A minibinder for an archaeal nucleoside triphosphate pyrophosphatase

A tyrosine on one of the target's loops was the only aromatic residue in the binding site. Much of the remaining surface was helical, with aliphatic side chains set among charged ones. The target was an archaeal nucleoside triphosphate pyrophosphatase, possibly a single domain of it, and the binder was a helical protein of 65 residues. All structures and binding outcomes described here were computed, and none was measured.

Target sequence: MRVWLASASQRRCQWLNERLKHVECYALEGIDENIRQSTVGETVSEICRIKANAVPKNHGYDIVIVSDTLVEDPDDETQALGKPMNKEEALRMLLRIRGSTHKVWTGTAVLENGNWKFSLEHAVVKIDYFSDDVLVELIETGSWKGKAGGYDLAGQMGKYAYLVKGSESVVLGLSIEPFKHLLRKT

Starting binder sequence: MTLKELLKSMSREEKKAFKEALNERNLYERHPKMSDKEWEKFKEAKIELFEEFGDTAGVEYLKSH

The predicted pose of the binder on its target:
């Protein structure tokens, strides 16, 4: 069985390869993810649909998985905390989430036997207060690079972040229901 | 390294963007769990940033609060 995860996300790729055999991980090309809807959740759903529609019909895989994840601003459901492009954006995002609670939205779609199955979920993550010394260390070590909201549960931020509601896989970037039946039995 | 030193290490474009974000997002506010000592240090870093870009109104506000 050949599985294509149409994502460059190392977290998604690692998570799937630990649980499935022969997962190929590489992103779709030419996807404009700057689309916005009225809420972050709706935006994730629409981007997930756009990604699914961009999968070539002659892809040559048995399973194709697309996914999109956004971190919702703790005070504004219409605003996402994207992936920081520099230290300034990382600093600003970490200050927004420090000592507060926010939603993480993930949409995942799976193509199997010519049919798409979609799932949209959110998780609620609380970030404990951490000192400015910790903040500066997080920025300088680069823990924020390539991560929505500037953090990773599995990284340095993991000791300050805890899941209040929802699945950890949602925070990592996968809503598993559409492909849960493919996961290894054990 | 301190927050002040981190800000100094940023490009001028980054520092300007952060200063403007403080104005737009009201990041002046003290976090409820921030100690008095941490707040004073955070405030000092903001004042220095505002001074760098000539934002005298922001400096005066922070010095009075």
């Amino acid at each position: 069985m050949r599985v294509w995860l149409a994502s460059a996300s190392q977290r998604r790729c690692q998570w799937l390869n630990e649980r499935l055999k022969h997962v190929e991980c590489y992103a779709l090309e030419g996807i404009d993810e700057n689309i916005r809807q009225s809420t972050v959740g709706e935006t994730v759903s629409e981007i997930c649909r756009i990604k699914a529609n961009a999968v070539p019909k002659n892809h040559g895989y048995d399973i194709v998985i697309v996914s999109d994840t956004l971190v919702e601003d703790p005070d504004d459901e219409t605003q996402a905390l994207g992936k920081p492009m520099n230290k300034e954006e990382a600093l600003r995002m970490l200050l927004r989430i420090r000592g507060s609670t926010h939603k993480v939205w993930t949409g995942t779609a799976v193509l199997e036997n010519g049919n798409w199955k979609f799932s949209l979920e959110h998780a609620v993550v609380k970030i404990d207060y951490f000192s400015d010394d910790v903040l500066v260390e997080l920025i300088e070590t680069g823990s924020w690079k390539g991560k929505a909201g500037g953090y990773d549960l599995a990284g340095q931020m993991g000791k300050y972040a805890y899941l209040v509601k929802g699945s950890e896989s949602v925070v990592l970037g996968l809503s598993i229901e559409p492909f849960k039946h493919l996961l290894r039995k054990t | 390294m301190t927050l002040k030193e981190l800000l100094k290490s940023m490009s001028r474009e980054e520092k300007k963007a952060f200063k403007e974000a403080l104005n737009e997002r009201n990041l002046y506010e003290r976090h409820p769990k921030m100690s008095d000592k941490e707040w004073e240090k955070f405030k000092e870093a903001k004042i220095e940033l505002f001074e760098e870009f000539g934002d005298t109104a922001g400096v005066e506000y922070l010095k009075s609060h």

At the start, the binder's first helix lay against target L91 and I139, its second ran along target E88, L91, R92 and L95, and the following loop reached the tyrosine, Y129. Each variant carried two swaps in the binder and was compared with the template, the best design up to that point.

(1) The first variant was E14→F/F18→H, both in the second helix. E14 had rested against target N86 and E88, while F18 spanned target E88, L91, R92 and L95. The modelled interaction got weaker, and the template was kept. No reliable pose emerged, so new contacts could not be assigned. A smaller, more polar ring may have suited the two target leucines poorly, although the swap at position 14 could also have been responsible.

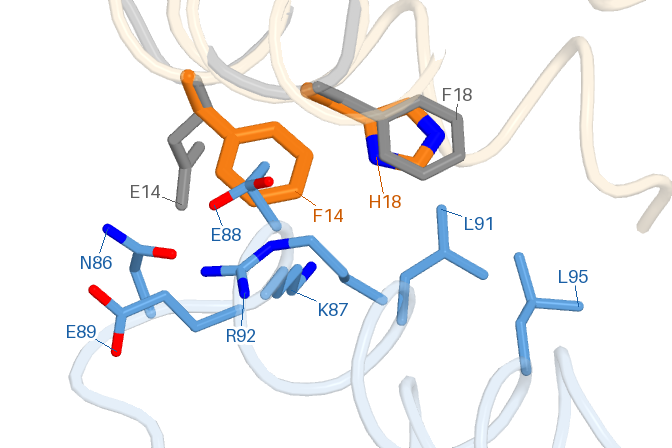
E14→F/F18→H laid onto the template's pose near target N86, E88, L91, R92 and L95, with old side chains in gray, new ones in orange and target residues in blue. In every panel, a dashed line is a polar contact in that particular model; the description keeps to bonds found in a majority of the models.

(2) K15→R/R25→M also altered the second helix. K15 had no lasting contact with the target, whereas R25 formed a salt bridge with target D73 but lay near the like charge of target R96. The pair was predicted to improve binding and became the template. R15 stayed off the interface, and M25 packed against target R92 and R96. Methionine can lie along the aliphatic stems of arginines without repelling them, which probably outweighed the lost salt bridge.

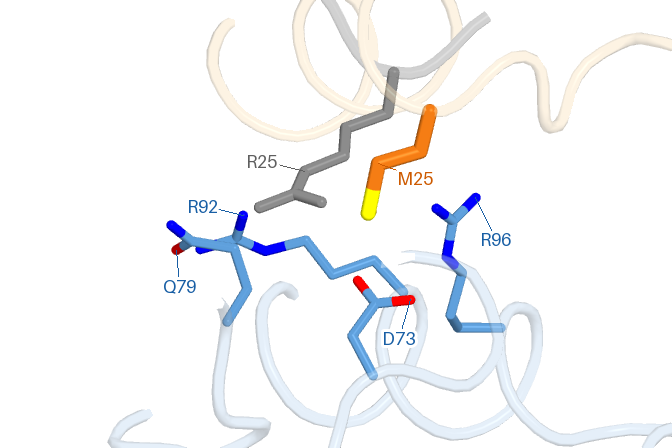
R25→M with target D73, R92 and R96.

(3) K4→L/K46→F replaced lysines in the first and third helices, neither of which had steadily touched the target. The modelled interaction got much stronger, and both swaps were carried forward. L4 made no steady contact and F46 only grazed target L95. Elsewhere, binder L27 gained contact with target R92, and binder E14 left target N86. These small shifts hardly explained so large a gain, and better packing within the binder was only one possibility.

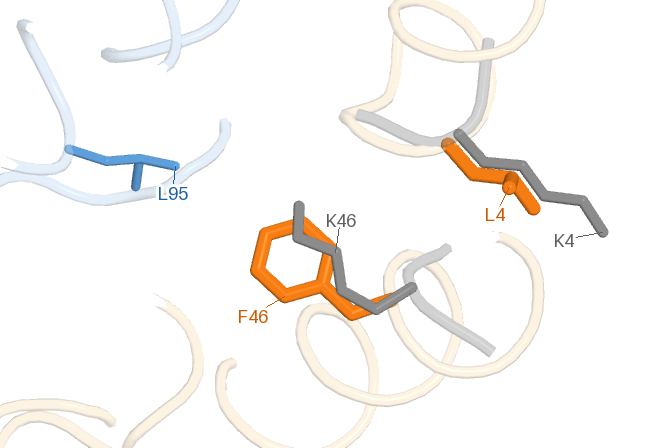
K4→L/K46→F with target L95.

(4) Y28→F/F42→Y removed one hydroxyl group and added another. Y28, in the loop after the second helix, had no regular target partner, and F42, in the third helix, brushed target L95, R98 and D132. This combination was predicted to be harmful and was dropped. The new rings touched no more or less than the old, but binder L27 lost target R92 and R96, and binder L3 lost target V136. The cost therefore seemed indirect, perhaps arising from a shift in the loop.

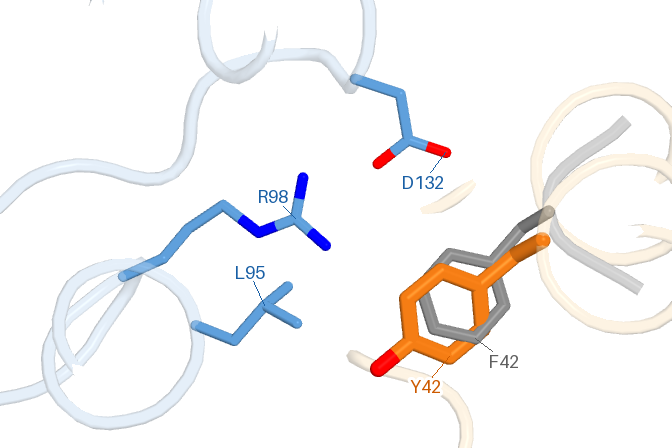
F42→Y with target L95, R98 and D132.

(5) In M34→F/E38→I, the loop residue M34 had packed against target Y129, and E38, in the third helix, had lightly touched target Y129, S131 and D132. The swaps were predicted to impair binding severely, leaving the template unchanged. The complex could not be modelled with confidence. A rigid ring may have fitted beside the tyrosine less well than flexible methionine, or a hydrophobic residue may have been ill suited to the partly polar surroundings of position 38.

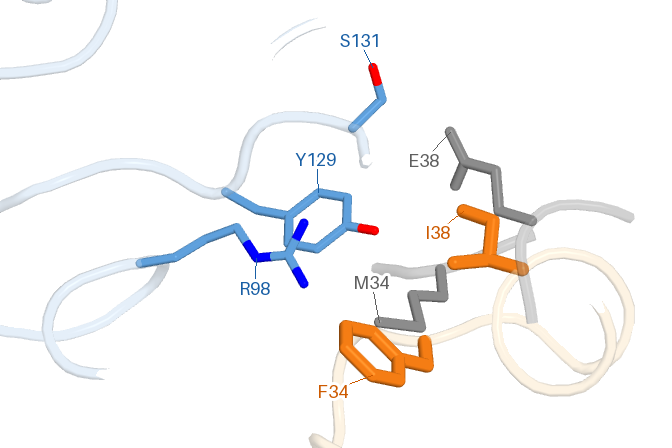
M34→F/E38→I with target R98, Y129 and S131.

(6) F18→W/E38→V enlarged one side chain and shortened another. In the template, F18 packed against target E88, L91, R92 and L95 and made a backbone hydrogen bond with E88, while E38 skimmed target Y129, S131 and D132. The modelled interaction got much weaker, and neither swap was retained. Again there was no dependable pose. Tryptophan may have been too bulky for the space, but the loss of E38, shared with variant 5, was also a candidate.

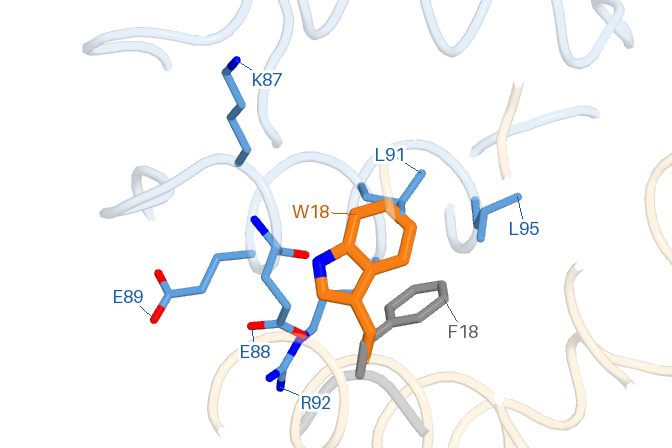
F18→W laid onto the template's pose near target E88, L91, R92 and L95.

(7) A21→V/L27→M made two conservative changes. A21, in the second helix, had touched target R92, and the loop residue L27 had lain against target R92, L95 and R96. Predicted to impair binding, the variant was set aside. Both new residues kept these partners, yet binder L3 lost target V136, binder L6 lost target L91, and the hydrogen bond between binder F18 and target E88 disappeared. The altered shapes may have nudged the binder out of its close fit.

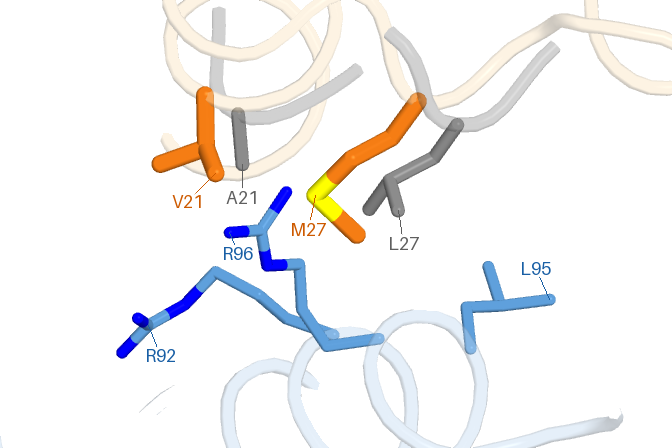
A21→V/L27→M with target R92, L95 and R96.

(8) L27→H/H31→E changed two loop residues, the first in contact with target R92, L95 and R96 and the second with target Y129. The pair was predicted to be very harmful, so the template stood. H27 hydrogen-bonded to the backbone of L95 and still packed on L95 and R96, but no longer on R92. E31 stayed against Y129, to which binder E38 gained a hydrogen bond. The added polar bonds apparently could not make up for the loss of leucine's fit, the histidine ring at position 31, or both.

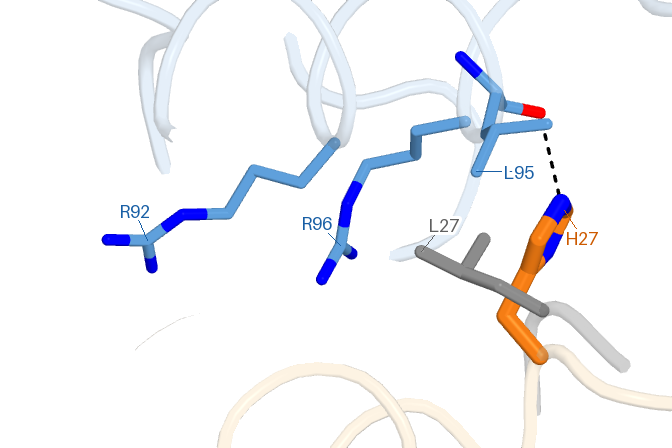
L27→H with target R92, L95 and R96.

(9) K33→R/F46→Y involved a loop lysine that lay against target Y129 and a phenylalanine at the fringe of target L95. The modelled interaction got far weaker, and the variant was discarded. R33 kept Y129 and added a salt bridge with target D128, while Y46 still only grazed L95. Binder M34, however, lost its contact with Y129. An exposed salt bridge is often worth little, and this one may have come at the expense of packing, though the new hydroxyl at position 46 could not be excluded as a cause.

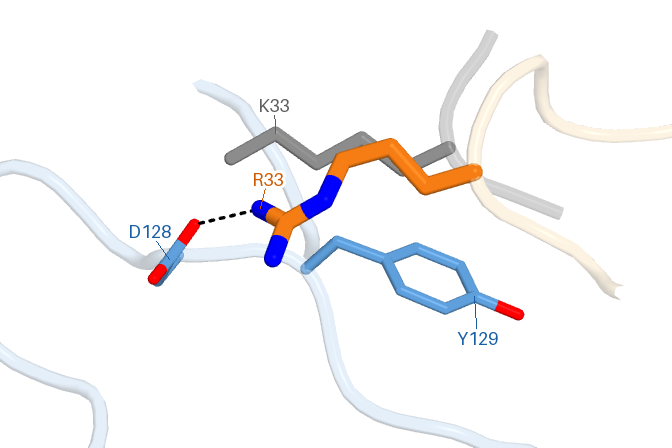
K33→R with target D128 and Y129.

(10) K33→E/E38→F reversed one charge and removed another. K33 had packed on target Y129, and E38 had sat loosely by target Y129, S131 and D132. These swaps were predicted to impair binding greatly and were not kept. F38 packed against Y129 and S131, but E33 hardly reached the tyrosine, and binder L3 lost target V136. Glutamate has a shorter aliphatic stem than lysine to lay against a ring, and nearby target D128 may have repelled it. This was also the third unfavorable variant with a hydrophobic residue at position 38.

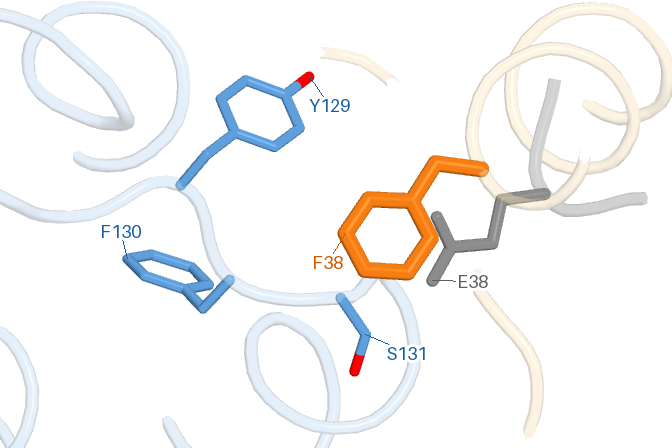
E38→F with target Y129, F130 and S131.

(11) A21→D/L27→Q introduced polar groups where A21 had met target R92 and L27 had met target R92, L95 and R96. The change was predicted to be harmful, and the template remained. D21 packed on R92 and formed a salt bridge with it, but also approached the like charge of target E88. Q27 retained only R96. Repulsion probably offset some of the salt bridge, while the glutamine gave up nonpolar contact with L95 and R92.

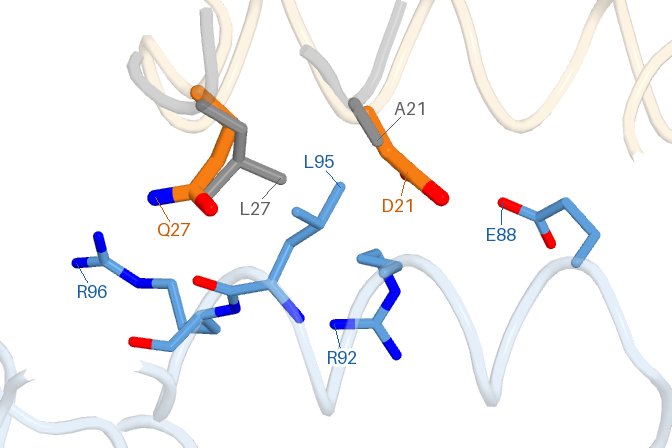
A21→D/L27→Q with target E88, R92, L95 and R96.

(12) E14→R/F18→I replaced a glutamate touching target E88 and the ring that spanned target E88, L91, R92 and L95. The modelled interaction became much weaker, so both swaps were dropped. R14 packed on target N86 and E88 without forming a salt bridge. I18 kept E88 and L91 but lost R92, L95 and the backbone hydrogen bond. Binder L3 gained target D132, while binder L6 lost L91 and binder L27 lost R92. Isoleucine was probably too short to fill the ring's place.

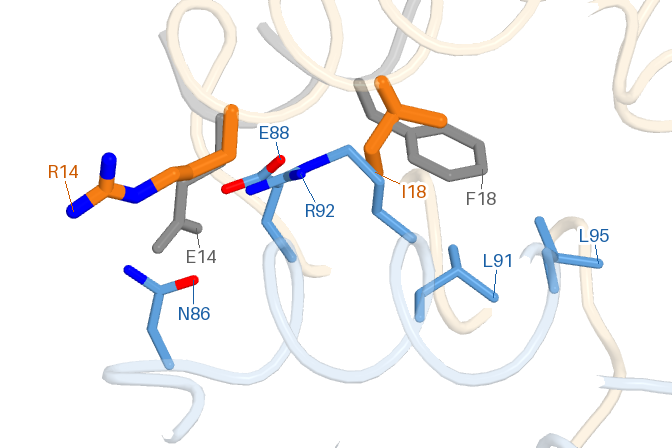
E14→R/F18→I with target N86, E88, L91, R92 and L95.

(13) L3→Q/F18→L paired a first-helix position, which had packed on target L91 and V136, with the same four-residue contact of F18. It was predicted to be very harmful and was not adopted. Q3 traded L91 for target D132, and L18 reached only target E88 and L91. Binder L6 also lost L91. New contacts appeared, including a salt bridge between binder K41 and target D133, but they seemingly did not compensate for the thinner hydrophobic cover over L91 and L95.

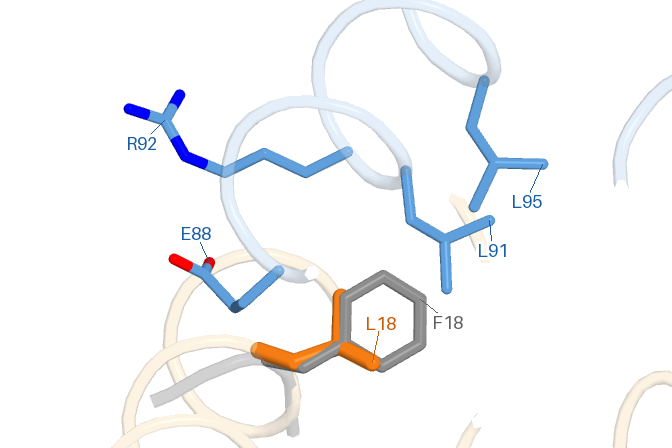
F18→L with target E88, L91, R92 and L95.

(14) M1→L/F18→V changed the N-terminal residue, which lay on target V136 and E140, together with the ring over target E88, L91, R92 and L95. The variant was predicted to impair binding markedly, and the template was retained. L1 preserved both contacts, whereas V18 held only E88 and L91. Binder A17 gained E88, but binder L6 lost L91 and binder L27 lost R92. Three aliphatic replacements had now shed the same contacts at position 18, which pointed to the missing ring, although none was tested alone.

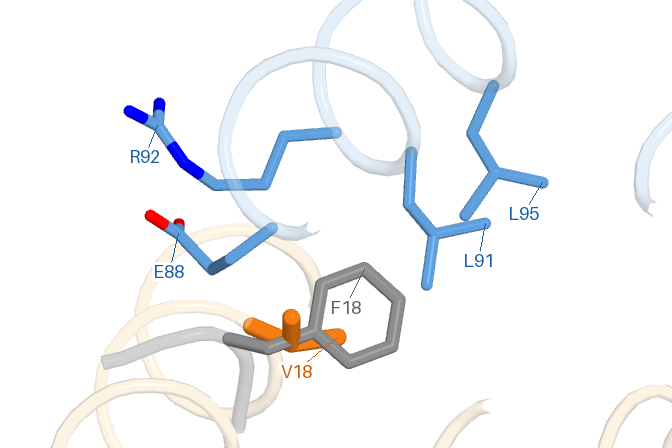
F18→V with target E88, L91, R92 and L95.

(15) N23→Y/F42→Y placed tyrosines in the second and third helices. N23 had no persistent target contact, and F42 had brushed target L95, R98 and D132. The pair was predicted to be helpful and became the template. Y23 remained off the interface, but Y42 now packed against L95. Binder H31 gained target G99, and binder L3 lost target V136. Because F42→Y had also appeared in the unfavorable variant 4, the difference lay with the accompanying swap. Y23 may have helped indirectly, or F28 may have masked a benefit of Y42.

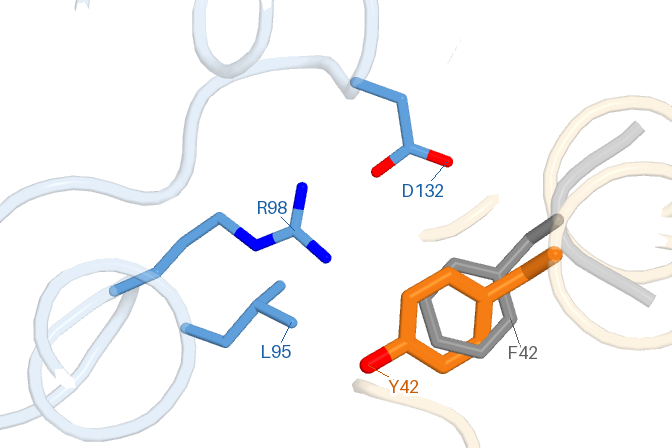
F42→Y with target L95, R98 and D132.

Variant 15 was the best design overall, carrying K4→L/K15→R/N23→Y/R25→M/F42→Y/K46→F. Its interface was modelled with confidence, and it was predicted to bind much more strongly than the starting design.

Final binder sequence: MTLLELLKSMSREERKAFKEALYEMNLYERHPKMSDKEWEKYKEAFIELFEEFGDTAGVEYLKSH

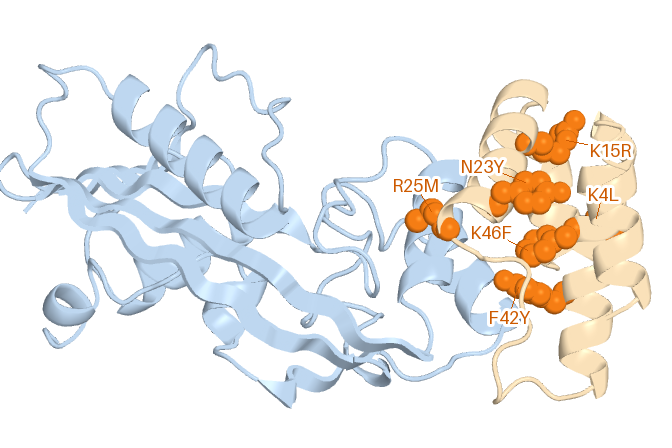
The final complex, with the target in pale blue, the binder in pale orange and the side chains that differ from the start as orange spheres.

Since the swaps always came in pairs, the preferences of this target remained inferences. Above all, the predictions favored nonpolar cover over target L91, L95 and the stems of E88, R92 and R96. On the binder, this meant phenylalanine at position 18, a small alanine at 21, uncharged methionine at 25 and leucine at 27. Binder M1, L3, L6, L7 and M10 extended the cover across target L91, V136 and I139, and Y42 added contact with L95. Around target Y129, the predictions favored keeping the binder's H31 ring and the long, flexible K33 and M34, with glutamate retained at 38. The best design also held L4, Y23 and F46, which offered little or no direct contact.

The predictions disfavored variants that shrank or enlarged binder F18, made position 27 polar or position 38 hydrophobic, or placed a like charge beside target E88 or R96. New salt bridges and hydrogen bonds did not rescue the predicted binding when existing packing was lost.